Antibody substitutions against a DUF4258 domain-containing protein from Chroococcales

Target, DUF4258 domain-containing protein (Chroococcales): MKEVRFSEHSRIKLNLLSARGIFITPEFILETVQFPDKIEISEDNKRIAQKKFNDNLVIRVVYREFSAFFLIITLYPGRISRYEQDTL
Starting antibody, heavy and light variable domains, each numbered sequentially along its own chain: VH: QVQLVQSGAEVKKPGASVKVSCKASGYSFTDAVIHWVRQAPGQRLEWMGWIIVYSGETRYSQKFQDRVTITRDTSTTTAYMELSSLRSEDTAVYYCALPDYRSNAGGLAIWGQGTMVTVSS VL: DIVMTQSPDSLAVSLGERATINCKSSQSVLNSKYDLEFLAWYQQKPGQPPNLLIYWEDIRYSGVPDRFSGSGSGTDFTLTISSLQAEDVAVYYCHQSLSYPETFGGGTKVEIK

Every structure and every outcome below is computed by a structure prediction model; none has been measured in an experiment.

1. Is the antibody with W to I at heavy position 50 a poorer binder of the target than the incumbent, here the starting design?
Prediction: No, an equivalent binder. Heavy W50 sits in CDR-H2 and packs against A19 of the target, and I50 packs against the same residue. Alanine is small, so the much larger tryptophan probably gains little there that isoleucine cannot supply. The incumbent stays as it is, with W50.

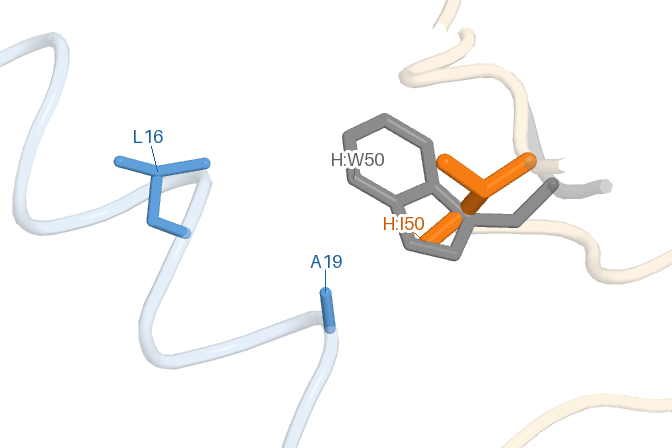
Heavy W50I beside target residues L16 and A19, with the old side chain in gray, the new one in orange and the target in blue. The close-ups each come from a single predicted structure, whose polar contacts are dashed; a bond that most other predictions lack is treated as absent in the text.

2. Does the candidate combining I to L at heavy position 52 with N to Y at heavy position 104 gain or lose affinity for the target compared with the incumbent?
Prediction: It loses affinity, by a plain margin. In the incumbent, heavy I52 (CDR-H2) packs on target N15, while heavy N104 (CDR-H3) hydrogen-bonds through its side chain to the backbone of F23 and packs on F53. The model cannot place either new side chain with confidence. Tyrosine is far bulkier than asparagine and may not fit the same space, but the two substitutions are not separated here. Neither is kept.

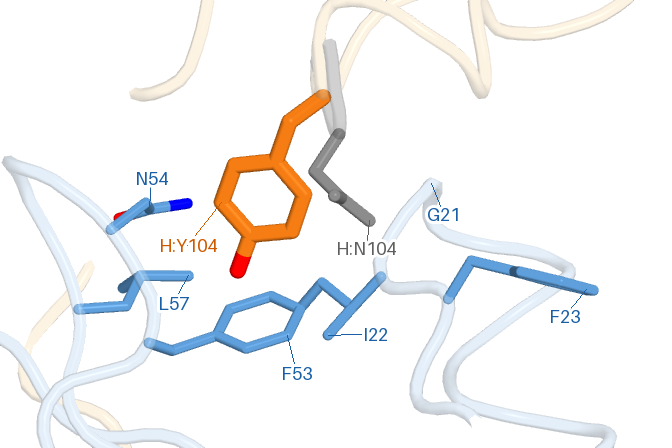
Heavy N104Y, laid onto the earlier design's pose, near target residues G21, I22, F23, F53, N54 and L57.

3. Suppose the next antibody to order carries V to A at heavy position 53 and K to L at light position 33. Does it bind the target better or worse than the incumbent?
Prediction: Better; binding improves by a large margin. Heavy position 53 (CDR-H2) has no steady target contact before or after. Light position 33 (CDR-L1) packs on target Y76 and hydrogen-bonds to Y83 through its own backbone, and both contacts survive the change. Nearby, the salt bridge to target R79 passes from light D58 to light D35. Leucine's greasy side chain probably suits the tyrosine ring better than a charged lysine, though the pair was tested together and the credit cannot be divided. Both substitutions are carried forward.

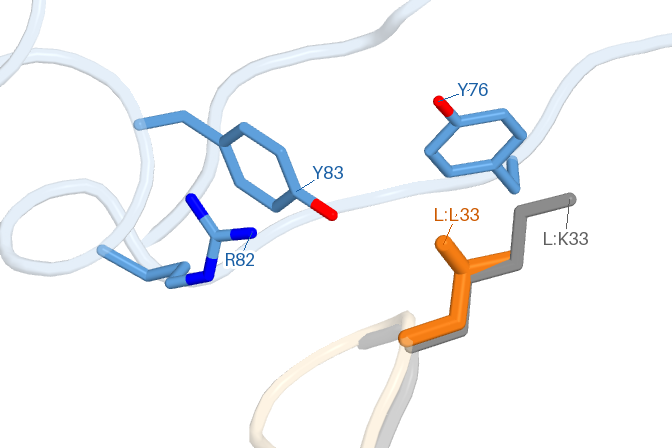
Light K33L beside target residues Y76, R82 and Y83.

4. Is the antibody with D to E at light position 35 and F to Y at light position 38 a poorer binder than the incumbent?
Prediction: Yes, a much poorer binder. Both positions lie in CDR-L1. Light D35 packs on target R79 and R82, forms a salt bridge with R79 and also hydrogen-bonds to it through its backbone; light F38 packs on R20. Neither replacement gets a trustworthy position in the model. Glutamate keeps the negative charge but is longer, which may disturb a closely fitted pairing. This candidate alone cannot say which substitution does the damage, and the incumbent keeps D35 and F38.

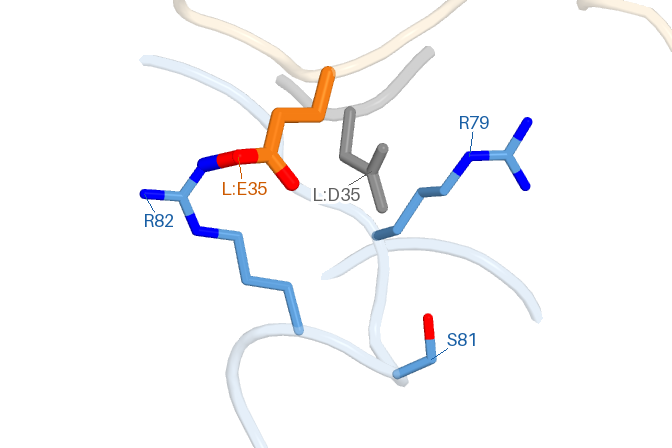
Light D35E near target residues R79, S81 and R82.

5. Does the candidate with Y to L at heavy position 101 and F to M at light position 38 gain or lose affinity compared with the incumbent?
Prediction: It loses affinity, and heavily. Heavy Y101 (CDR-H3) packs on target F23; L101 still does, and adds G21. Light F38 packs on R20, whereas M38 hardly meets it. The weakened contact is therefore on the light chain, where a flexible methionine probably covers the arginine less well than a flat aromatic ring. The loss still belongs to the pair, and neither change is kept.

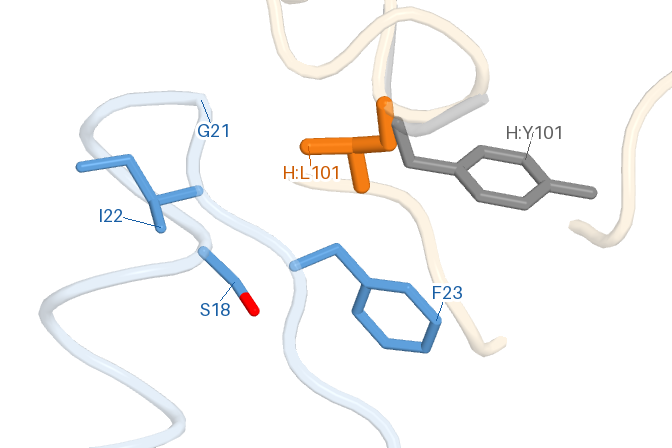
Heavy Y101L near target residues S18, G21, I22 and F23.

6. Is an antibody with Y to E at heavy position 54 worth ordering: does it bind the target better or worse than the incumbent?
Prediction: Neither; it is expected to bind about the same. Heavy position 54, in CDR-H2, makes no steady contact with the target as tyrosine or as glutamate. A side chain that rests on nothing can probably change from aromatic to charged at little cost. The incumbent keeps Y54.

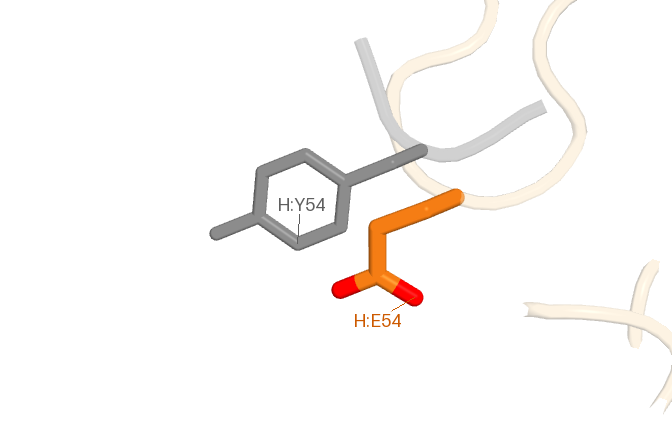
Heavy Y54E, with no target residue close enough to be drawn.

7. Is the antibody with F to Y at light position 38, and no other change, a poorer binder than the incumbent?
Prediction: Yes, a much poorer binder. Y38 still packs on target R20, as F38 does. Around it, light S32 gains a backbone hydrogen bond to R82, light Y100 gains packing on R20, and the salt bridge to R79 moves from light D35 back to light D58. On paper that is no shortage of contacts, so the list does not explain the loss. The added hydroxyl, a polar group in a packed spot, is the likeliest suspect. F38 stays.

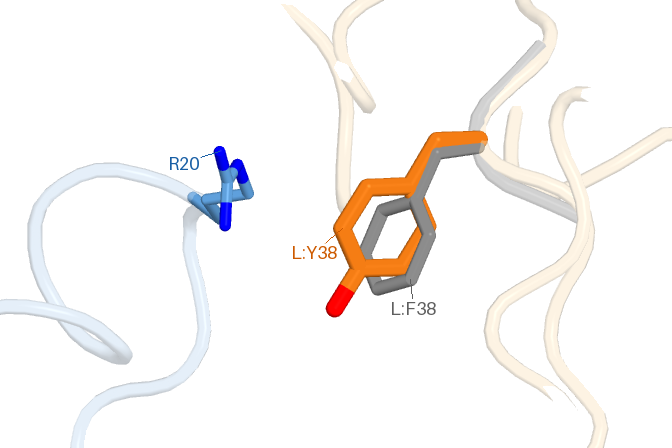
Light F38Y beside target residue R20.

8. Does the candidate with L to Y at light position 33 gain or lose affinity compared with the incumbent?
Prediction: It loses affinity, by a large margin. L33 packs on target Y76 and hydrogen-bonds to Y83 through its backbone. With tyrosine there, the model no longer settles on a reliable placement. Tyrosine is greasy in part but much larger than leucine, so the space beside Y76 is probably too small for it. The incumbent keeps L33.

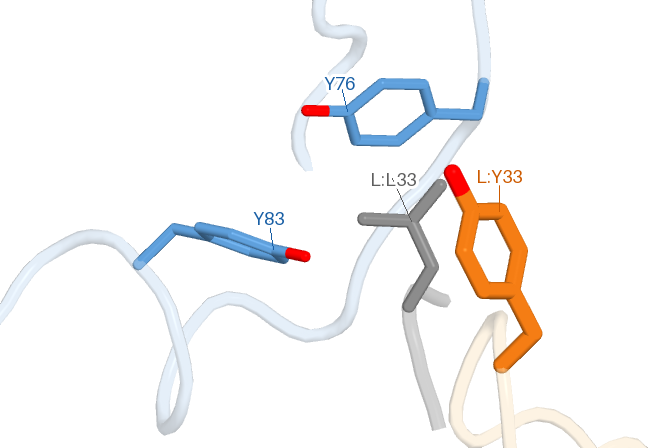
Light L33Y near target residues Y76 and Y83.

9. Suppose the order is for N to I at heavy position 104 together with Y to E at light position 34. Does this antibody bind the target better or worse than the incumbent?
Prediction: Worse; binding drops sharply. Heavy N104 holds the backbone of target F23 with a side-chain hydrogen bond and packs on F53. Light Y34 (CDR-L1) packs on L17, Y76 and P77, and its backbone pairs with that of R79. Neither new residue is placed with confidence. Glutamate puts a charge where the target is largely greasy, and isoleucine's side chain cannot hydrogen-bond, so either could hurt; the pair does not say which does. Neither is kept.

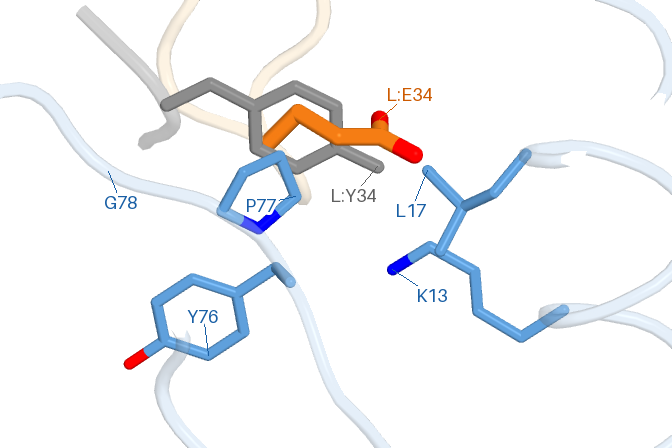
Light Y34E near target residues K13, L17, Y76, P77 and G78.

10. Is the antibody with N to E at light position 31 a poorer binder than the incumbent?
Prediction: No, it is a better binder, by a plain margin. Light position 31 is in CDR-L1 and has no steady target contact before or after, so the contacts do not explain the gain. One possibility is a mild long-range attraction between the new negative charge and the arginines this loop faces. E31 is carried forward, joining heavy A53 and light L33.

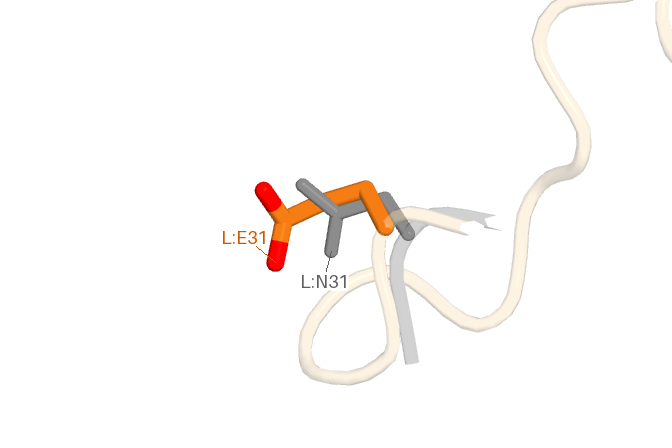
Light N31E, with no target residue close enough to be drawn.

11. Does the candidate with S to R at heavy position 103 gain or lose affinity compared with the incumbent?
Prediction: Neither; affinity is conserved. Heavy S103, in CDR-H3, only grazes target N54, and R103 does no more. Heavy V33 picks up packing on F23, without a visible benefit. The long arginine probably finds no partner here. S103 stays.

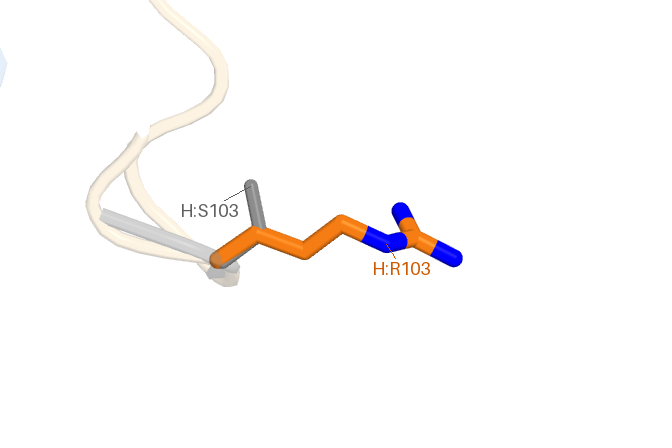
Heavy S103R, with no target residue close enough to be drawn.

12. With light E31 now in the incumbent, is Y to E at heavy position 54 worth ordering: does it bind better or worse?
Prediction: Neither; it is again expected to bind about the same. Position 54 still makes no steady contact with either side chain. Light L36 loses its packing on target R79 in this model, yet the outcome hardly moves. Added negative charge is evidently no general remedy, and the incumbent keeps Y54.

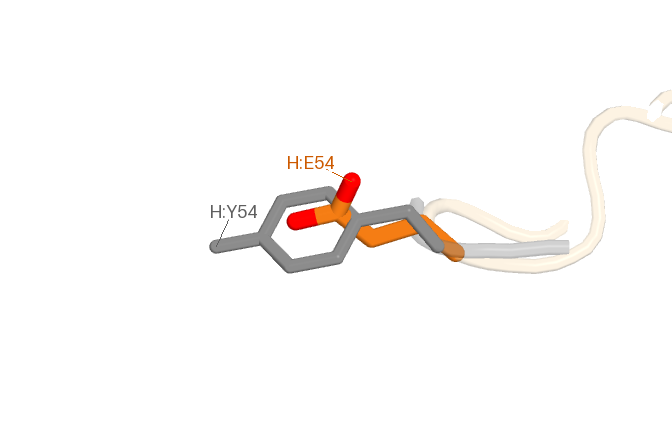
Heavy Y54E in the updated design, with no target residue close enough to be drawn.

13. Is the antibody with E to N at light position 37 a poorer binder than the incumbent?
Prediction: No, an equivalent binder. Light position 37 belongs to CDR-L1 but has no steady target contact as glutamate or asparagine. Heavy V33 gains packing on F23, again with no clear effect. Losing this negative charge seems to cost nothing, probably because it has no partner on the target. E37 stays.

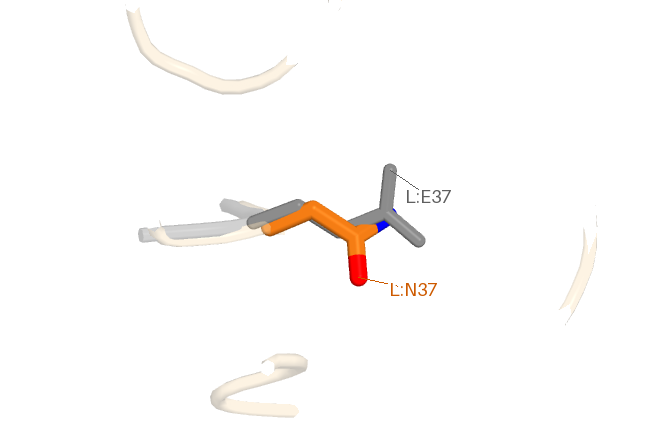
Light E37N, with no target residue close enough to be drawn.

14. Does the candidate with A to L at heavy position 32 gain or lose affinity compared with the incumbent?
Prediction: Neither; affinity is conserved. Heavy position 32, in CDR-H1, does not steadily touch the target with either residue. Leucine's extra greasy surface probably has nothing on the target to cover. A32 stays.

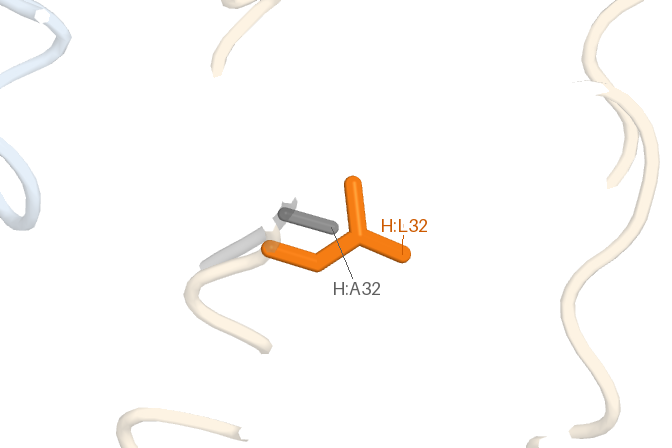
Heavy A32L, with no target residue close enough to be drawn.

15. Suppose A to L at heavy position 32 and S to R at heavy position 103 are ordered in one antibody. Does it bind better or worse than the incumbent?
Prediction: Neither; it is expected to bind about the same. L32 still has no steady contact, and R103 still only brushes N54. Heavy Y101 gains a side-chain hydrogen bond to the backbone of S18 and packing on G21, but these modelled extras bring no clear improvement. Neither substitution is kept.

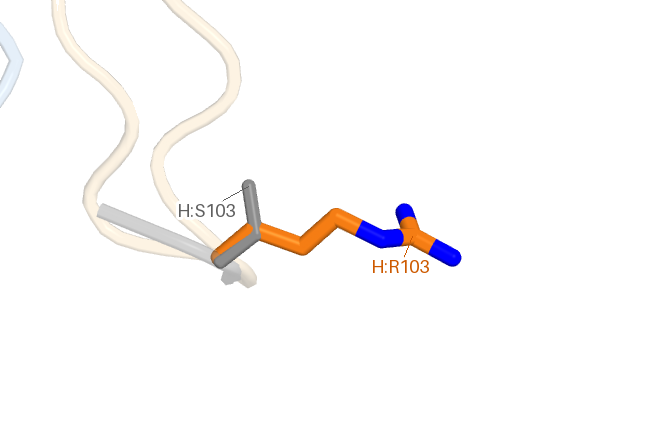
Heavy S103R in the double variant, with no target residue close enough to be drawn.

16. Is the antibody with L to S at light position 33 and Y to F at light position 34 a poorer binder than the incumbent?
Prediction: Yes, a much poorer binder. F34 keeps everything Y34 has: packing on L17, Y76 and P77, and the backbone pairing with R79. S33 keeps the backbone hydrogen bond to Y83 but loses the packing on Y76. Serine is probably too small and polar to replace leucine there, though the two changes are not tested apart. L33 and Y34 stay.

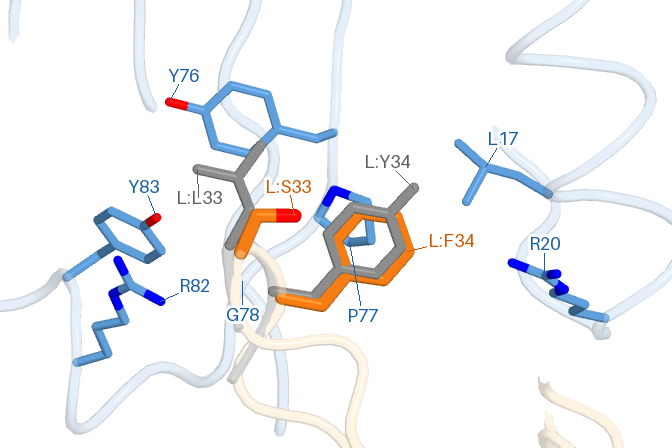
Light L33S and Y34F near target residues L17, R20, Y76, P77, G78, R82 and Y83.

17. Does the candidate with V to Y at heavy position 33 and F to S at light position 38 gain or lose affinity compared with the incumbent?
Prediction: It loses affinity, by a large margin. Heavy V33 (CDR-H1) packs on target S18 and A19, and light F38 packs on R20. Neither replacement is placed reliably. Serine is too small to cover R20 as phenylalanine does, and tyrosine may be too big beside S18 and A19; the shares of blame remain unknown. Neither is kept.

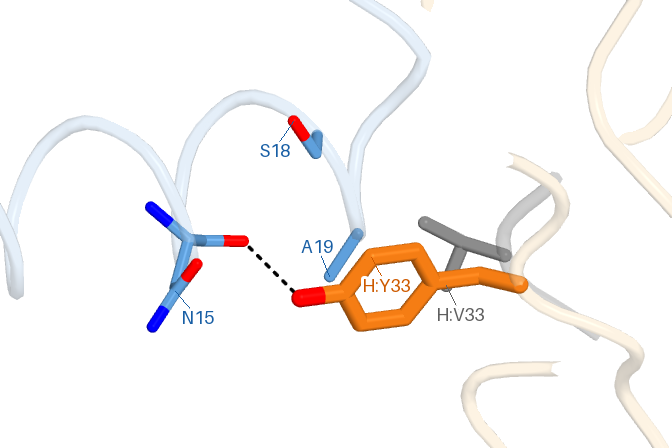
Heavy V33Y near target residues N15, S18 and A19.

18. Is an antibody with D to Y at heavy position 31 and L to E at light position 33 worth ordering: does it bind better or worse than the incumbent?
Prediction: Worse; binding drops by a plain margin. Heavy D31 (CDR-H1) packs on target F23, while Y31 scarcely reaches it. E33 keeps the packing on Y76 and the backbone hydrogen bond to Y83, and heavy Y54 gains a hydrogen bond to N15 that does not make up the difference. A charged side chain is probably a poor match for Y76, but the pair leaves this unproven. The incumbent stands.

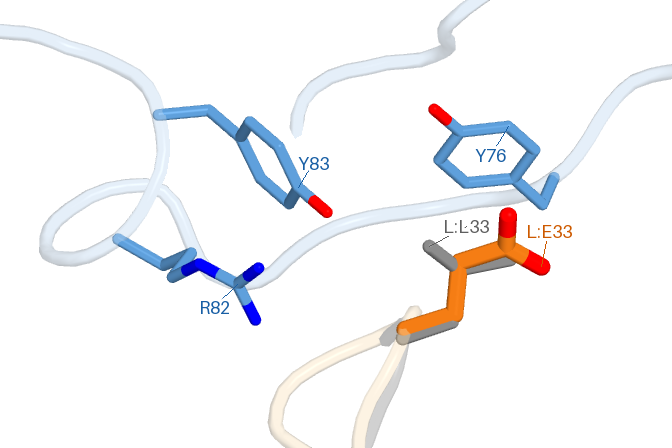
Light L33E near target residues Y76, R82 and Y83.

The overall best is therefore the starting antibody with three substitutions, heavy V53A, light K33L and light N31E, and it is predicted to bind far better than the start: VH: QVQLVQSGAEVKKPGASVKVSCKASGYSFTDAVIHWVRQAPGQRLEWMGWIIAYSGETRYSQKFQDRVTITRDTSTTTAYMELSSLRSEDTAVYYCALPDYRSNAGGLAIWGQGTMVTVSS VL: DIVMTQSPDSLAVSLGERATINCKSSQSVLESLYDLEFLAWYQQKPGQPPNLLIYWEDIRYSGVPDRFSGSGSGTDFTLTISSLQAEDVAVYYCHQSLSYPETFGGGTKVEIK

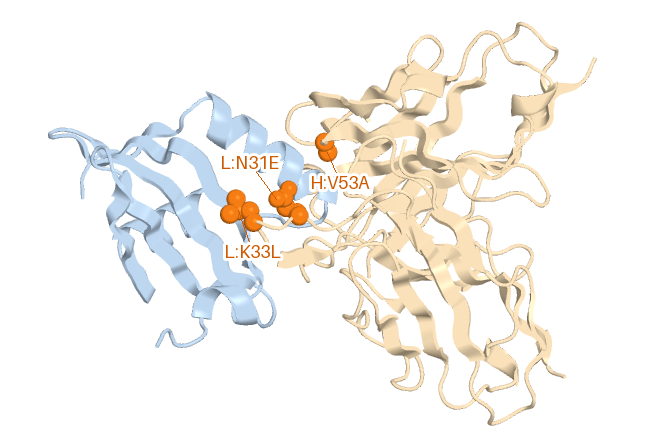
The whole final complex, with the target in pale blue, the binder in pale orange and the side chains that differ from the start as orange spheres.

What does this target want from a binder? The predictions favor a light chain whose CDR-L1 does much of the work. Position 38 wants a plain phenylalanine against target R20: tyrosine alone is heavily penalized, and methionine and serine appear only in candidates that fail alongside a second change. Position 33 favors leucine beside Y76. Tyrosine there is costly by itself, while lysine, serine and glutamate all fare worse in paired tests. Aspartate at 35, facing R79 and R82, and tyrosine at 34, against L17, Y76 and P77, are sensible to keep, although their own contributions were never isolated.

On the heavy chain, the predictions favor keeping N104 for its hydrogen bond to the backbone of F23, and small, greasy V33 against S18 and A19, with the same caution about paired tests. Heavy positions 32, 50, 54 and 103 and light position 37 tolerate the substitutions tried, so they are better places to adjust other properties than to seek affinity. Light E31 helps without touching the target, a reminder that a contact list is not the whole story. Above all, avoid bulk, polarity or charge where a side chain already packs closely, and change one such position at a time.